The surface this binder covers is made mostly of loops, with exposed nonpolar side chains bordered by polar and charged ones. It belongs to a bifunctional protein annotated as a zinc-containing alcohol dehydrogenase, and the sequence here may be a single domain of it.

Target: MKAIRIHEFGEPNVLKYEDIPESQPGPGEVRIKVIAAGVNPVDWKIRSGYMELPLPMTMGSDIAGVVDVAGQGVESFQPEDEVFGKASPGEGGYAEYTVVNSSQIAQKPKSIGFIESAAIPTAGLAAWQSLFDIAGLERGQTVLIHGAAGGVGSFAVQFAKWKGAYVIGTASSKNAEFLKNIGCDEVIDYRNQQFEDIVGNLDVVLDTIGGDTLEKSWSVLKPGGFLVTTVASIPEEKPQKYGVRAERLMTQANGKELAQIAAIIDENKIRPIITTVLPLADAQKAHEMSESGHTRGKIVLRVAEDPK

Starting minibinder, 74 residues: MTEEELEERLRDYLSKKHFEWIMGMFEKIGEENKDFIFQYMQAVVDVSGSPQEAYNKIVNMMMVVMALEAEKKQ

Structure prediction before any mutation:
Amino acid sequence: MKAIRIHEFGEPNVLKYEDIPESQPGPGEVRIKVIAAGVNPVDWKIRSGYMELPLPMTMGSDIAGVVDVAGQGVESFQPEDEVFGKASPGEGGYAEYTVVNSSQIAQKPKSIGFIESAAIPTAGLAAWQSLFDIAGLERGQTVLIHGAAGGVGSFAVQFAKWKGAYVIGTASSKNAEFLKNIGCDEVIDYRNQQFEDIVGNLDVVLDTIGGDTLEKSWSVLKPGGFLVTTVASIPEEKPQKYGVRAERLMTQANGKELAQIAAIIDENKIRPIITTVLPLADAQKAHEMSESGHTRGKIVLRVAEDPK
Amino acid sequence: MTEEELEERLRDYLSKKHFEWIMGMFEKIGEENKDFIFQYMQAVVDVSGSPQEAYNKIVNMMMVVMALEAEKKQ
């Protein structure tokens, strides 16, 4: 089967479009014929050697496709089921076939295609787990979402609005109208405004940026507020100093939560935001675009023809 | 338990592919963090409801530690 693999860490040119053997699913696993694979910032961080994972490896984790083979004991899925999910590191998403545990997938949203569905698993779960599992965001609360136009941010804005929160997002001014259209109540242009001078007494901050942005976010929370970051360590003294709670997200593959997200999509409450679709063989270009930091929403790789 | 005892427990609990991946990652962890990761792996295997849940938790924690180690080198 064709897959995108790395044999060494480096620049995007280390991504190799090559033939590898297909695997069989073990007990509790399914083999998926991948139609589309999602691209995430962690993918190029791994490729670059920021985290030195075992080599060689197949890239990616986000997939949407069709169940090809159900392993022993799998009762929730059968061949021909349309599914989407997040594979663990080392299981690979940038491939014509992947083997994953049935607990890591769900039935694809019926109202959208495989391309849109492949955009969801990592970013959708990161937003869901940050806002609801960790921060406990409730109706009537106010949330600040940094990097609101990005992959995680665009899901977080929509989930927060779906929950009934007041949503403040930071982004460049070119994204302001887009963010209002997906549910932001206020948009702060981080290039021309100091958000810490504009907002305060917030219930939740979701940080996807880190650095100076994270450092300035502590003072905007109310006592007992919650800061979640997807990208940075929490200094031990900060939560106590400001009287707040904080956690770094470790996104977990979760088929049950994906099923909940799929239902919300099928009720027309949220939609995946996709900026670019490229062939699997163009993964190098996809990584170059992802690394630029200028993409709105998600980049997706088309792995195979839609079976319809 | 010893490292050898934990290694055998992981080998018996996980699939061959998952065990080999975890051991490959563990070799890349900095020496100052190996005791923490060792304790974490033991705790996760003790309380996880499935081998897949344990695998995901262990790999995710090792990725976080590797990212933190990379930040210290910069």

The binder meets the target with its second and fourth helices. All structures and outcomes here are computed, and none is confirmed by experiment. Each candidate is made from the best design so far, called the template, and replaces it only if predicted to bind better.

We begin with Y55M, on binder helix 4, where the tyrosine makes a hydrogen bond to the backbone of target P89. The edit is predicted to weaken binding. Methionine has no hydroxyl to offer and finds no lasting contact, which probably explains the loss. A salt bridge from binder K17 to target E29 also disappears.

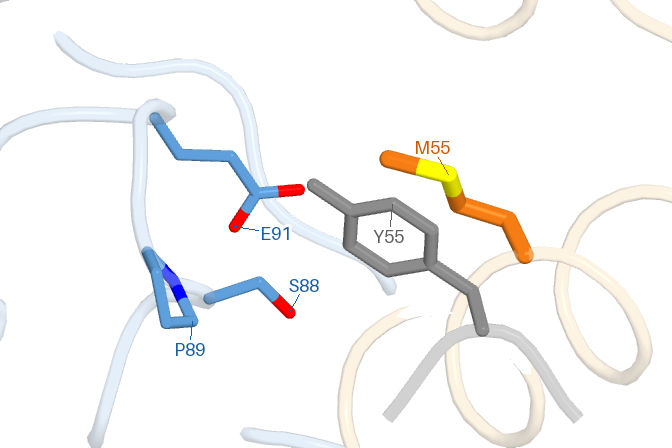
Y55M beside target S88, P89 and E91, with the old side chain gray, the new one orange and target residues blue. Only one of the repeated predictions is pictured each time, with dashes for its possible hydrogen bonds; only those that persist from model to model count as bonds in the text.

Further along helix 4, M63N replaces a methionine that rests against target M51. Of the two designs, the better predicted binder is the template, by a wide margin. The candidate cannot be placed reliably on the target, so there are no new contacts to read. A short polar amide is presumably a poor match for this greasy neighborhood.

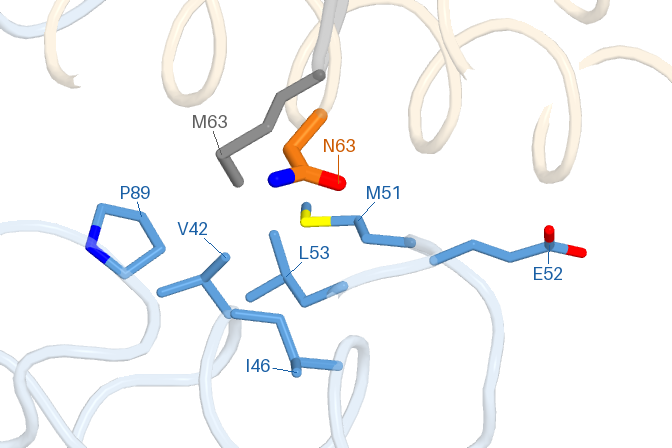
M63N among target V42, I46, M51, L53 and P89.

M61Y puts an aromatic ring where a helix 4 methionine leans on target M250. In this candidate, the modelled interaction is roughly preserved, so the template stays. The tyrosine has no regular partner, while other contacts come and go, suggesting that this methionine's packing is dispensable or can be offset.

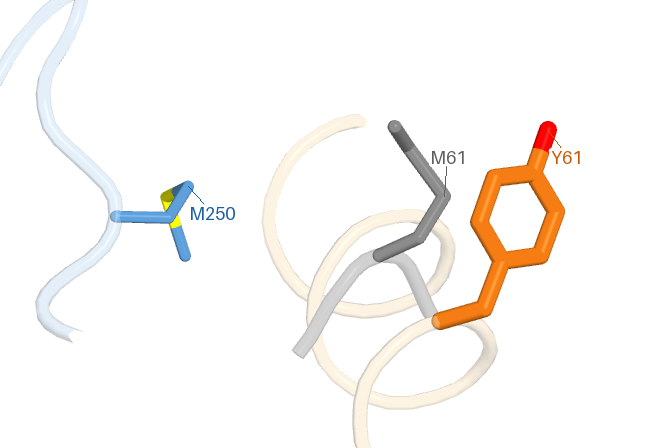
M61Y next to target M250.

K57Y changes a helix 4 lysine that only grazes target M250 and Q252. In this binder, the edit does not appreciably alter predicted binding. The tyrosine never settles against the target, and a ring presumably adds little without a surface to cover.

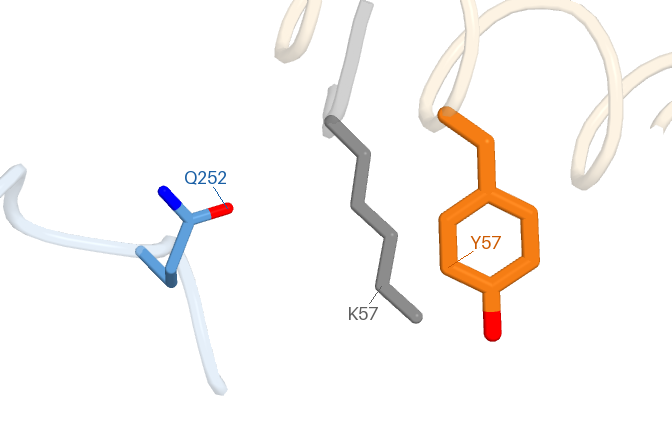
K57Y with target Q252.

On helix 2, the binder is changed by M25W, at a methionine lying against target L53 and P54. What follows for computed binding is a large impairment. Tryptophan touches the same residues, so the contacts do not explain the drop. One possibility is that its rigid double ring is too bulky for a space that a flexible chain fills easily.

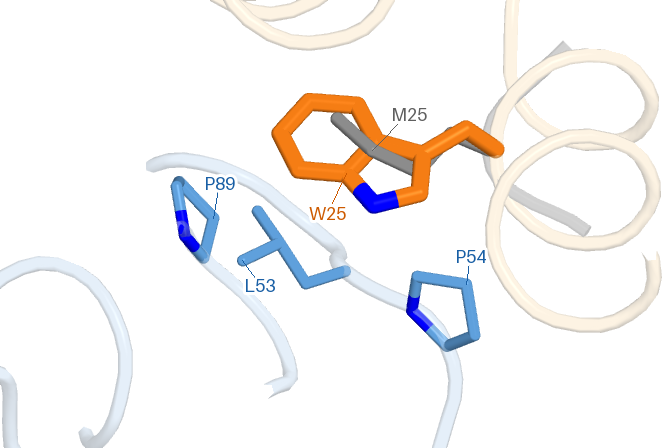
M25W near target L53, P54 and P89.

M63I returns to the methionine over target M51, this time with a branched hydrocarbon. The edit weakens predicted binding. Isoleucine sits against target L53 and P89 instead, and binder M25 loses its contact with target L53. Taken with the asparagine, this suggests that position 63 needs methionine's reach and flexibility as well as its nonpolar character.

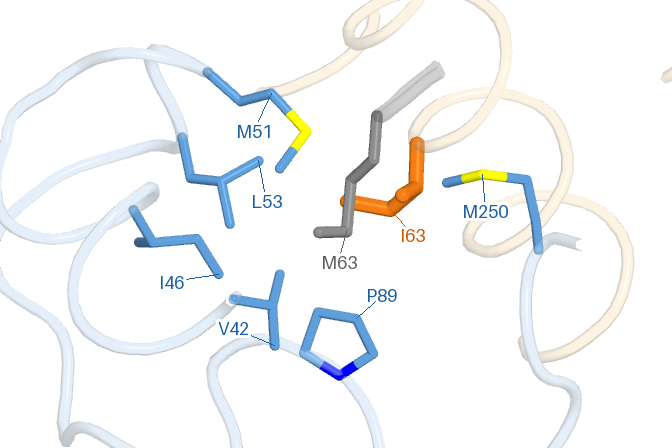
M63I among target I46, M51, L53, P89 and M250.

V64F enlarges a helix 4 valine that touches target M250. Between template and candidate, the better predicted binder is the candidate, and V64F is carried forward in the new template. Phenylalanine keeps target M250 and also reaches target R248, while binder E71 gains packing against target A232 and a hydrogen bond to the backbone of target S233.

Arginine is charged, but its hydrocarbon stem and flat tip both make good surfaces for a ring. That extra packing plausibly outweighs the contacts lost, including the salt bridge from binder K17 to target E29 and a hydrogen bond from binder N60 to target Q252.

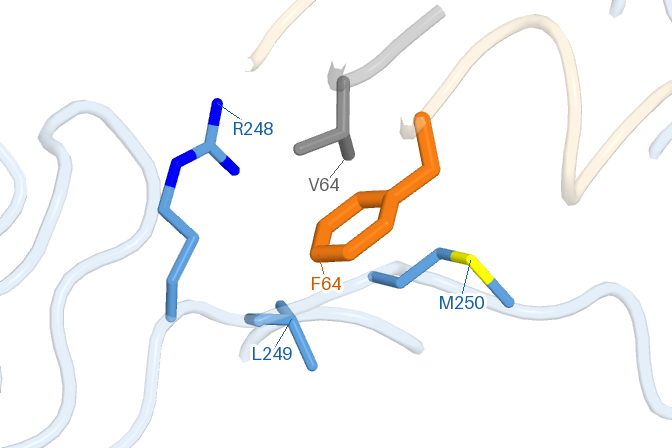
V64F alongside target R248, L249 and M250.

E71D shortens a glutamate near the end of helix 4, which in this template touches target A232, hydrogen-bonds to S233 and forms a salt bridge with R248. In the candidate, the predicted interaction is about as strong as before, and glutamate stays. Aspartate keeps the salt bridge and trades the other contacts for a hydrogen bond to target Y50. The charge may matter more here than the length.

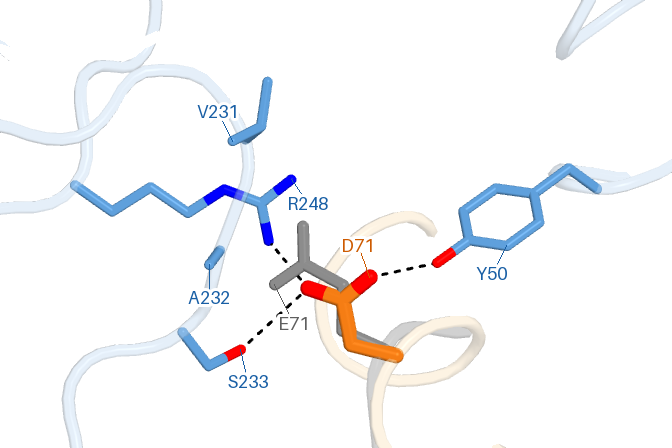
E71D with target Y50, A232, S233 and R248.

A67P alters a helix 4 alanine in faint contact with target Y50, M51 and R248. In this binder, the edit sharply reduces modelled binding. Proline still brushes target Y50 and M51, but binder A70 comes away from that tyrosine. Proline lacks the backbone NH that a helix needs for hydrogen bonding, so a distortion of helix 4 is the likely cause.

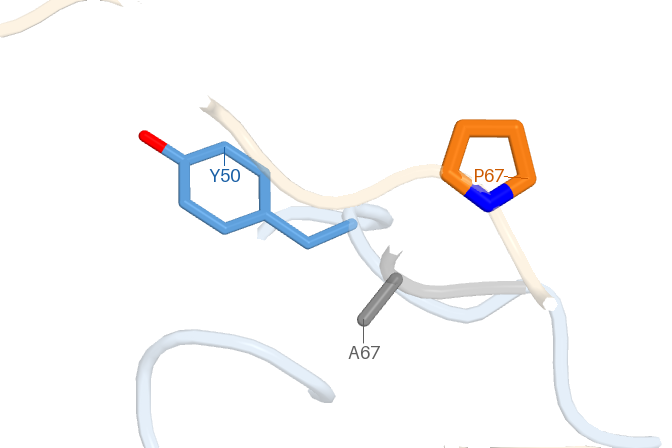
A67P near target Y50, with the old binder laid onto the new pose.

Back on helix 2, K17R changes a lysine that now only skims target S23 and E91. The predicted result is essentially no net effect, and the edit is not kept. Arginine forms salt bridges with target E29 and E91, and binder H18 gains a hydrogen bond to target E29. Charged groups give up favorable contact with water when they pair, which may cancel the benefit.

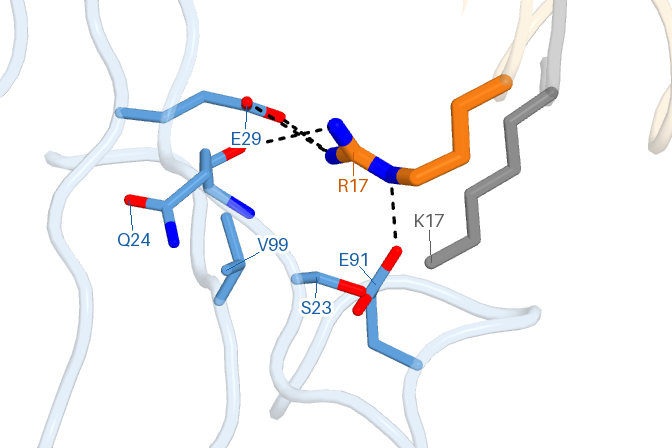
K17R with target S23, Q24, E29, E91 and V99.

E53P replaces a glutamate early in helix 4 that makes only glancing contact with target N101. The edit is computed to weaken binding. Proline holds no contact with the target, and binder H18 loses a hydrogen bond to target E91. Since the glutamate touches so little, an effect on the backbone is a reasonable guess.

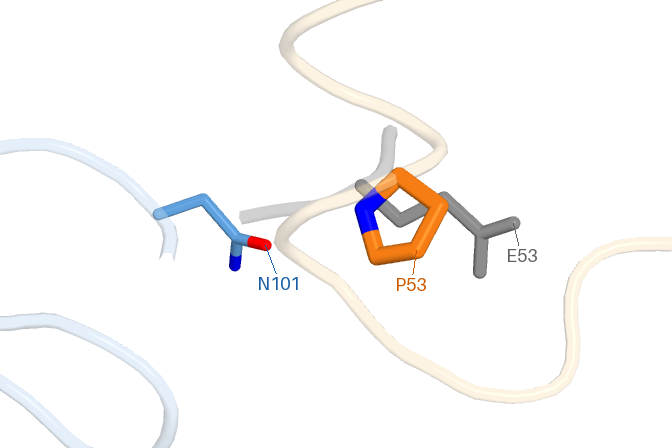
E53P beside target N101.

Y55N tries a small polar residue in place of the tyrosine bonded to the backbone of target P89. Of the pair, the template is expected to bind better. Asparagine makes no sustained contact, and binder W21 shifts away from target M57 and P89 toward target E52. Neither methionine nor asparagine can stand in at position 55, so the site probably wants both the ring and the hydroxyl it holds out.

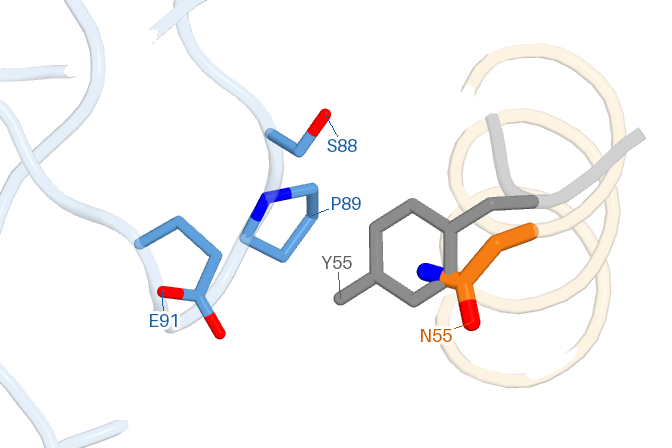
Y55N near target S88, P89 and E91.

M25F revisits the helix 2 methionine, which in the current template lies against target P54. In this candidate, the computed interaction is about preserved, and methionine stays. Phenylalanine covers both L53 and P54 of the target. A ring is evidently tolerated, which points to size as the trouble with tryptophan, although the two edits are made on different templates.

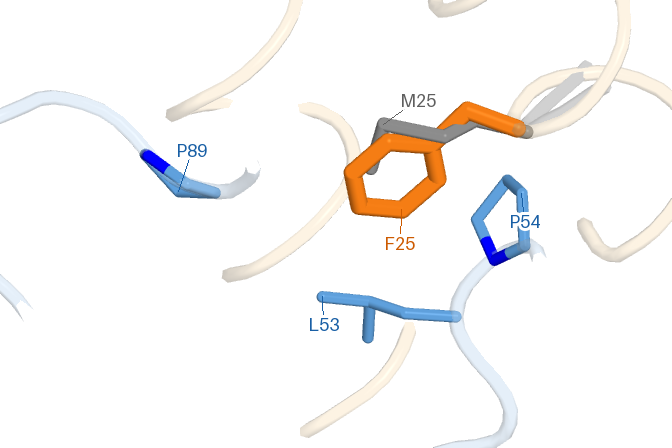
M25F with target L53, P54 and P89.

N56H replaces a helix 4 asparagine that hydrogen-bonds to target S88 and Q104. Here the edit leaves predicted binding about unaltered. Histidine keeps the bond to S88 and rests against Q104, apparently doing much the same job. Binder Y55 loses its bond to target P89 at no clear cost, a hint that the tyrosine contributes more than that bond.

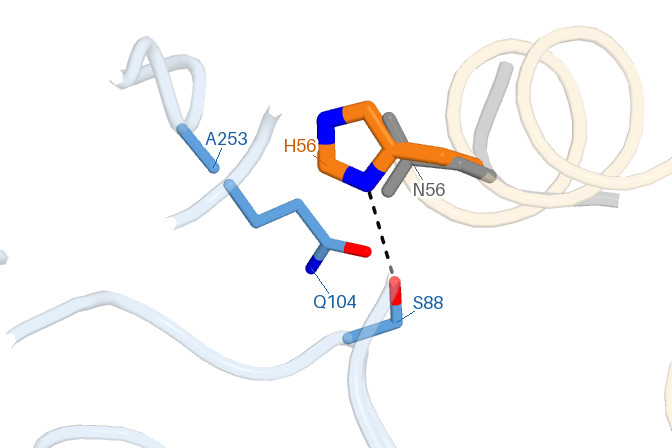
N56H among target S88, Q104 and A253.

The binder is next changed by A70L, where helix 4 lies against target Y50. The consequence for predicted binding is impairment. Leucine still meets Y50, while the distant binder Q52 loses a hydrogen bond to the backbone of target P27. The contacts offer no clear explanation, though a small side chain may let the helix sit closer.

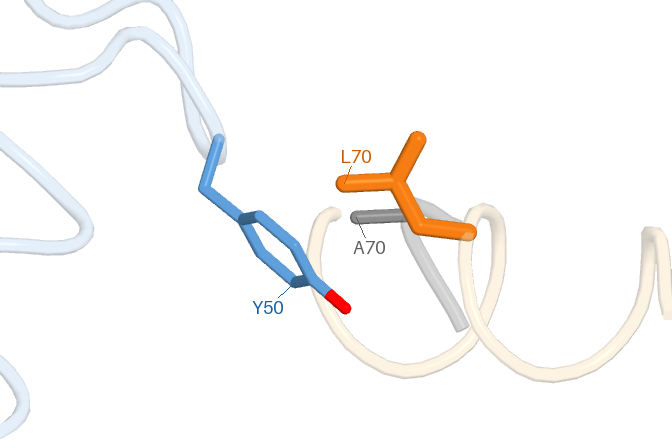
A70L next to target Y50.

V44A trims a valine on helix 3 that has no consistent contact with the target. The edit leaves modelled binding much as it is. Alanine makes no contact either, and the binder's fold seems to tolerate the smaller residue.

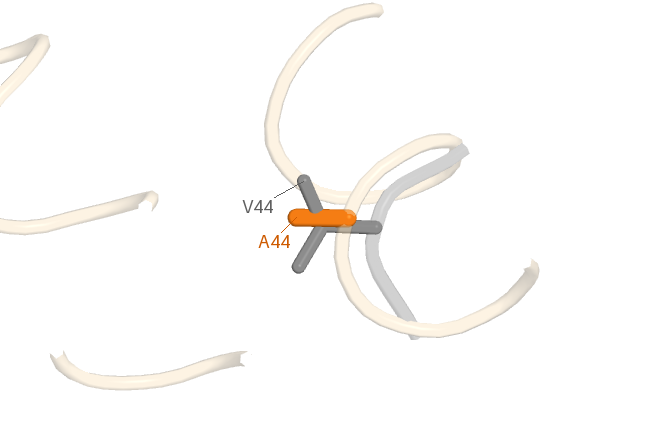
V44A, with no target residue close enough to be drawn.

W21F changes a helix 2 tryptophan that spreads over target L53, P54, M57, P89 and G90. Of the two designs, the better predicted binder is the candidate, which becomes the template. Phenylalanine gives up M57 but keeps the rest, and binder M25 regains target L53. Binder N56 now lies against target S88 and Q104, losing its hydrogen bond to the latter. The smaller ring may let its neighbors settle more snugly, so touching more residues need not mean fitting better.

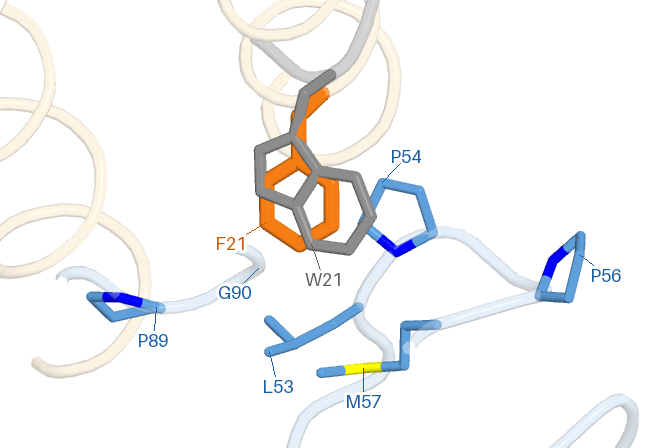
W21F among target L53, P54, M57, P89 and G90.

The best design overall is W21F+V64F. It is predicted to bind far better than the starting design, and its interface is modelled with confidence.

Final sequence: MTEEELEERLRDYLSKKHFEFIMGMFEKIGEENKDFIFQYMQAVVDVSGSPQEAYNKIVNMMMFVMALEAEKKQ

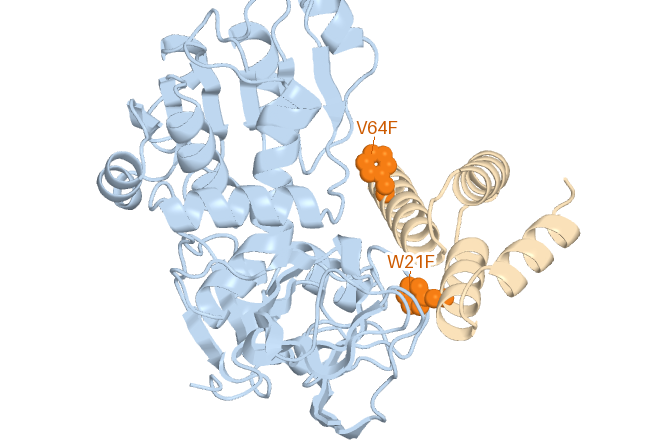
The whole final complex, with the target pale blue, the binder pale orange and the side chains that differ from the start as orange spheres.

What the predictions favor against this target is nonpolar packing of the proper size. On helix 2, they prefer phenylalanine at 21 over target L53, P54, P89 and G90, with methionine or phenylalanine beside it at 25. On helix 4, they favor methionine at 63, reaching among target I46, M51, L53 and P89, phenylalanine at 64 against target R248 and M250, and a small alanine at 70 against target Y50.

Around that core, they favor tyrosine at binder position 55, lying along target S88 and E91 and bonded to the backbone of P89. Position 56 accepts asparagine or histidine as a partner for target S88, and position 71 accepts either acid opposite target R248. Extra salt bridges from position 17, or tyrosines at 57 and 61, bring no predicted gain. The changes they disfavor are proline in helix 4, tryptophan at 25, leucine at 70, a short polar or branched residue at 63, and loss of the tyrosine at 55.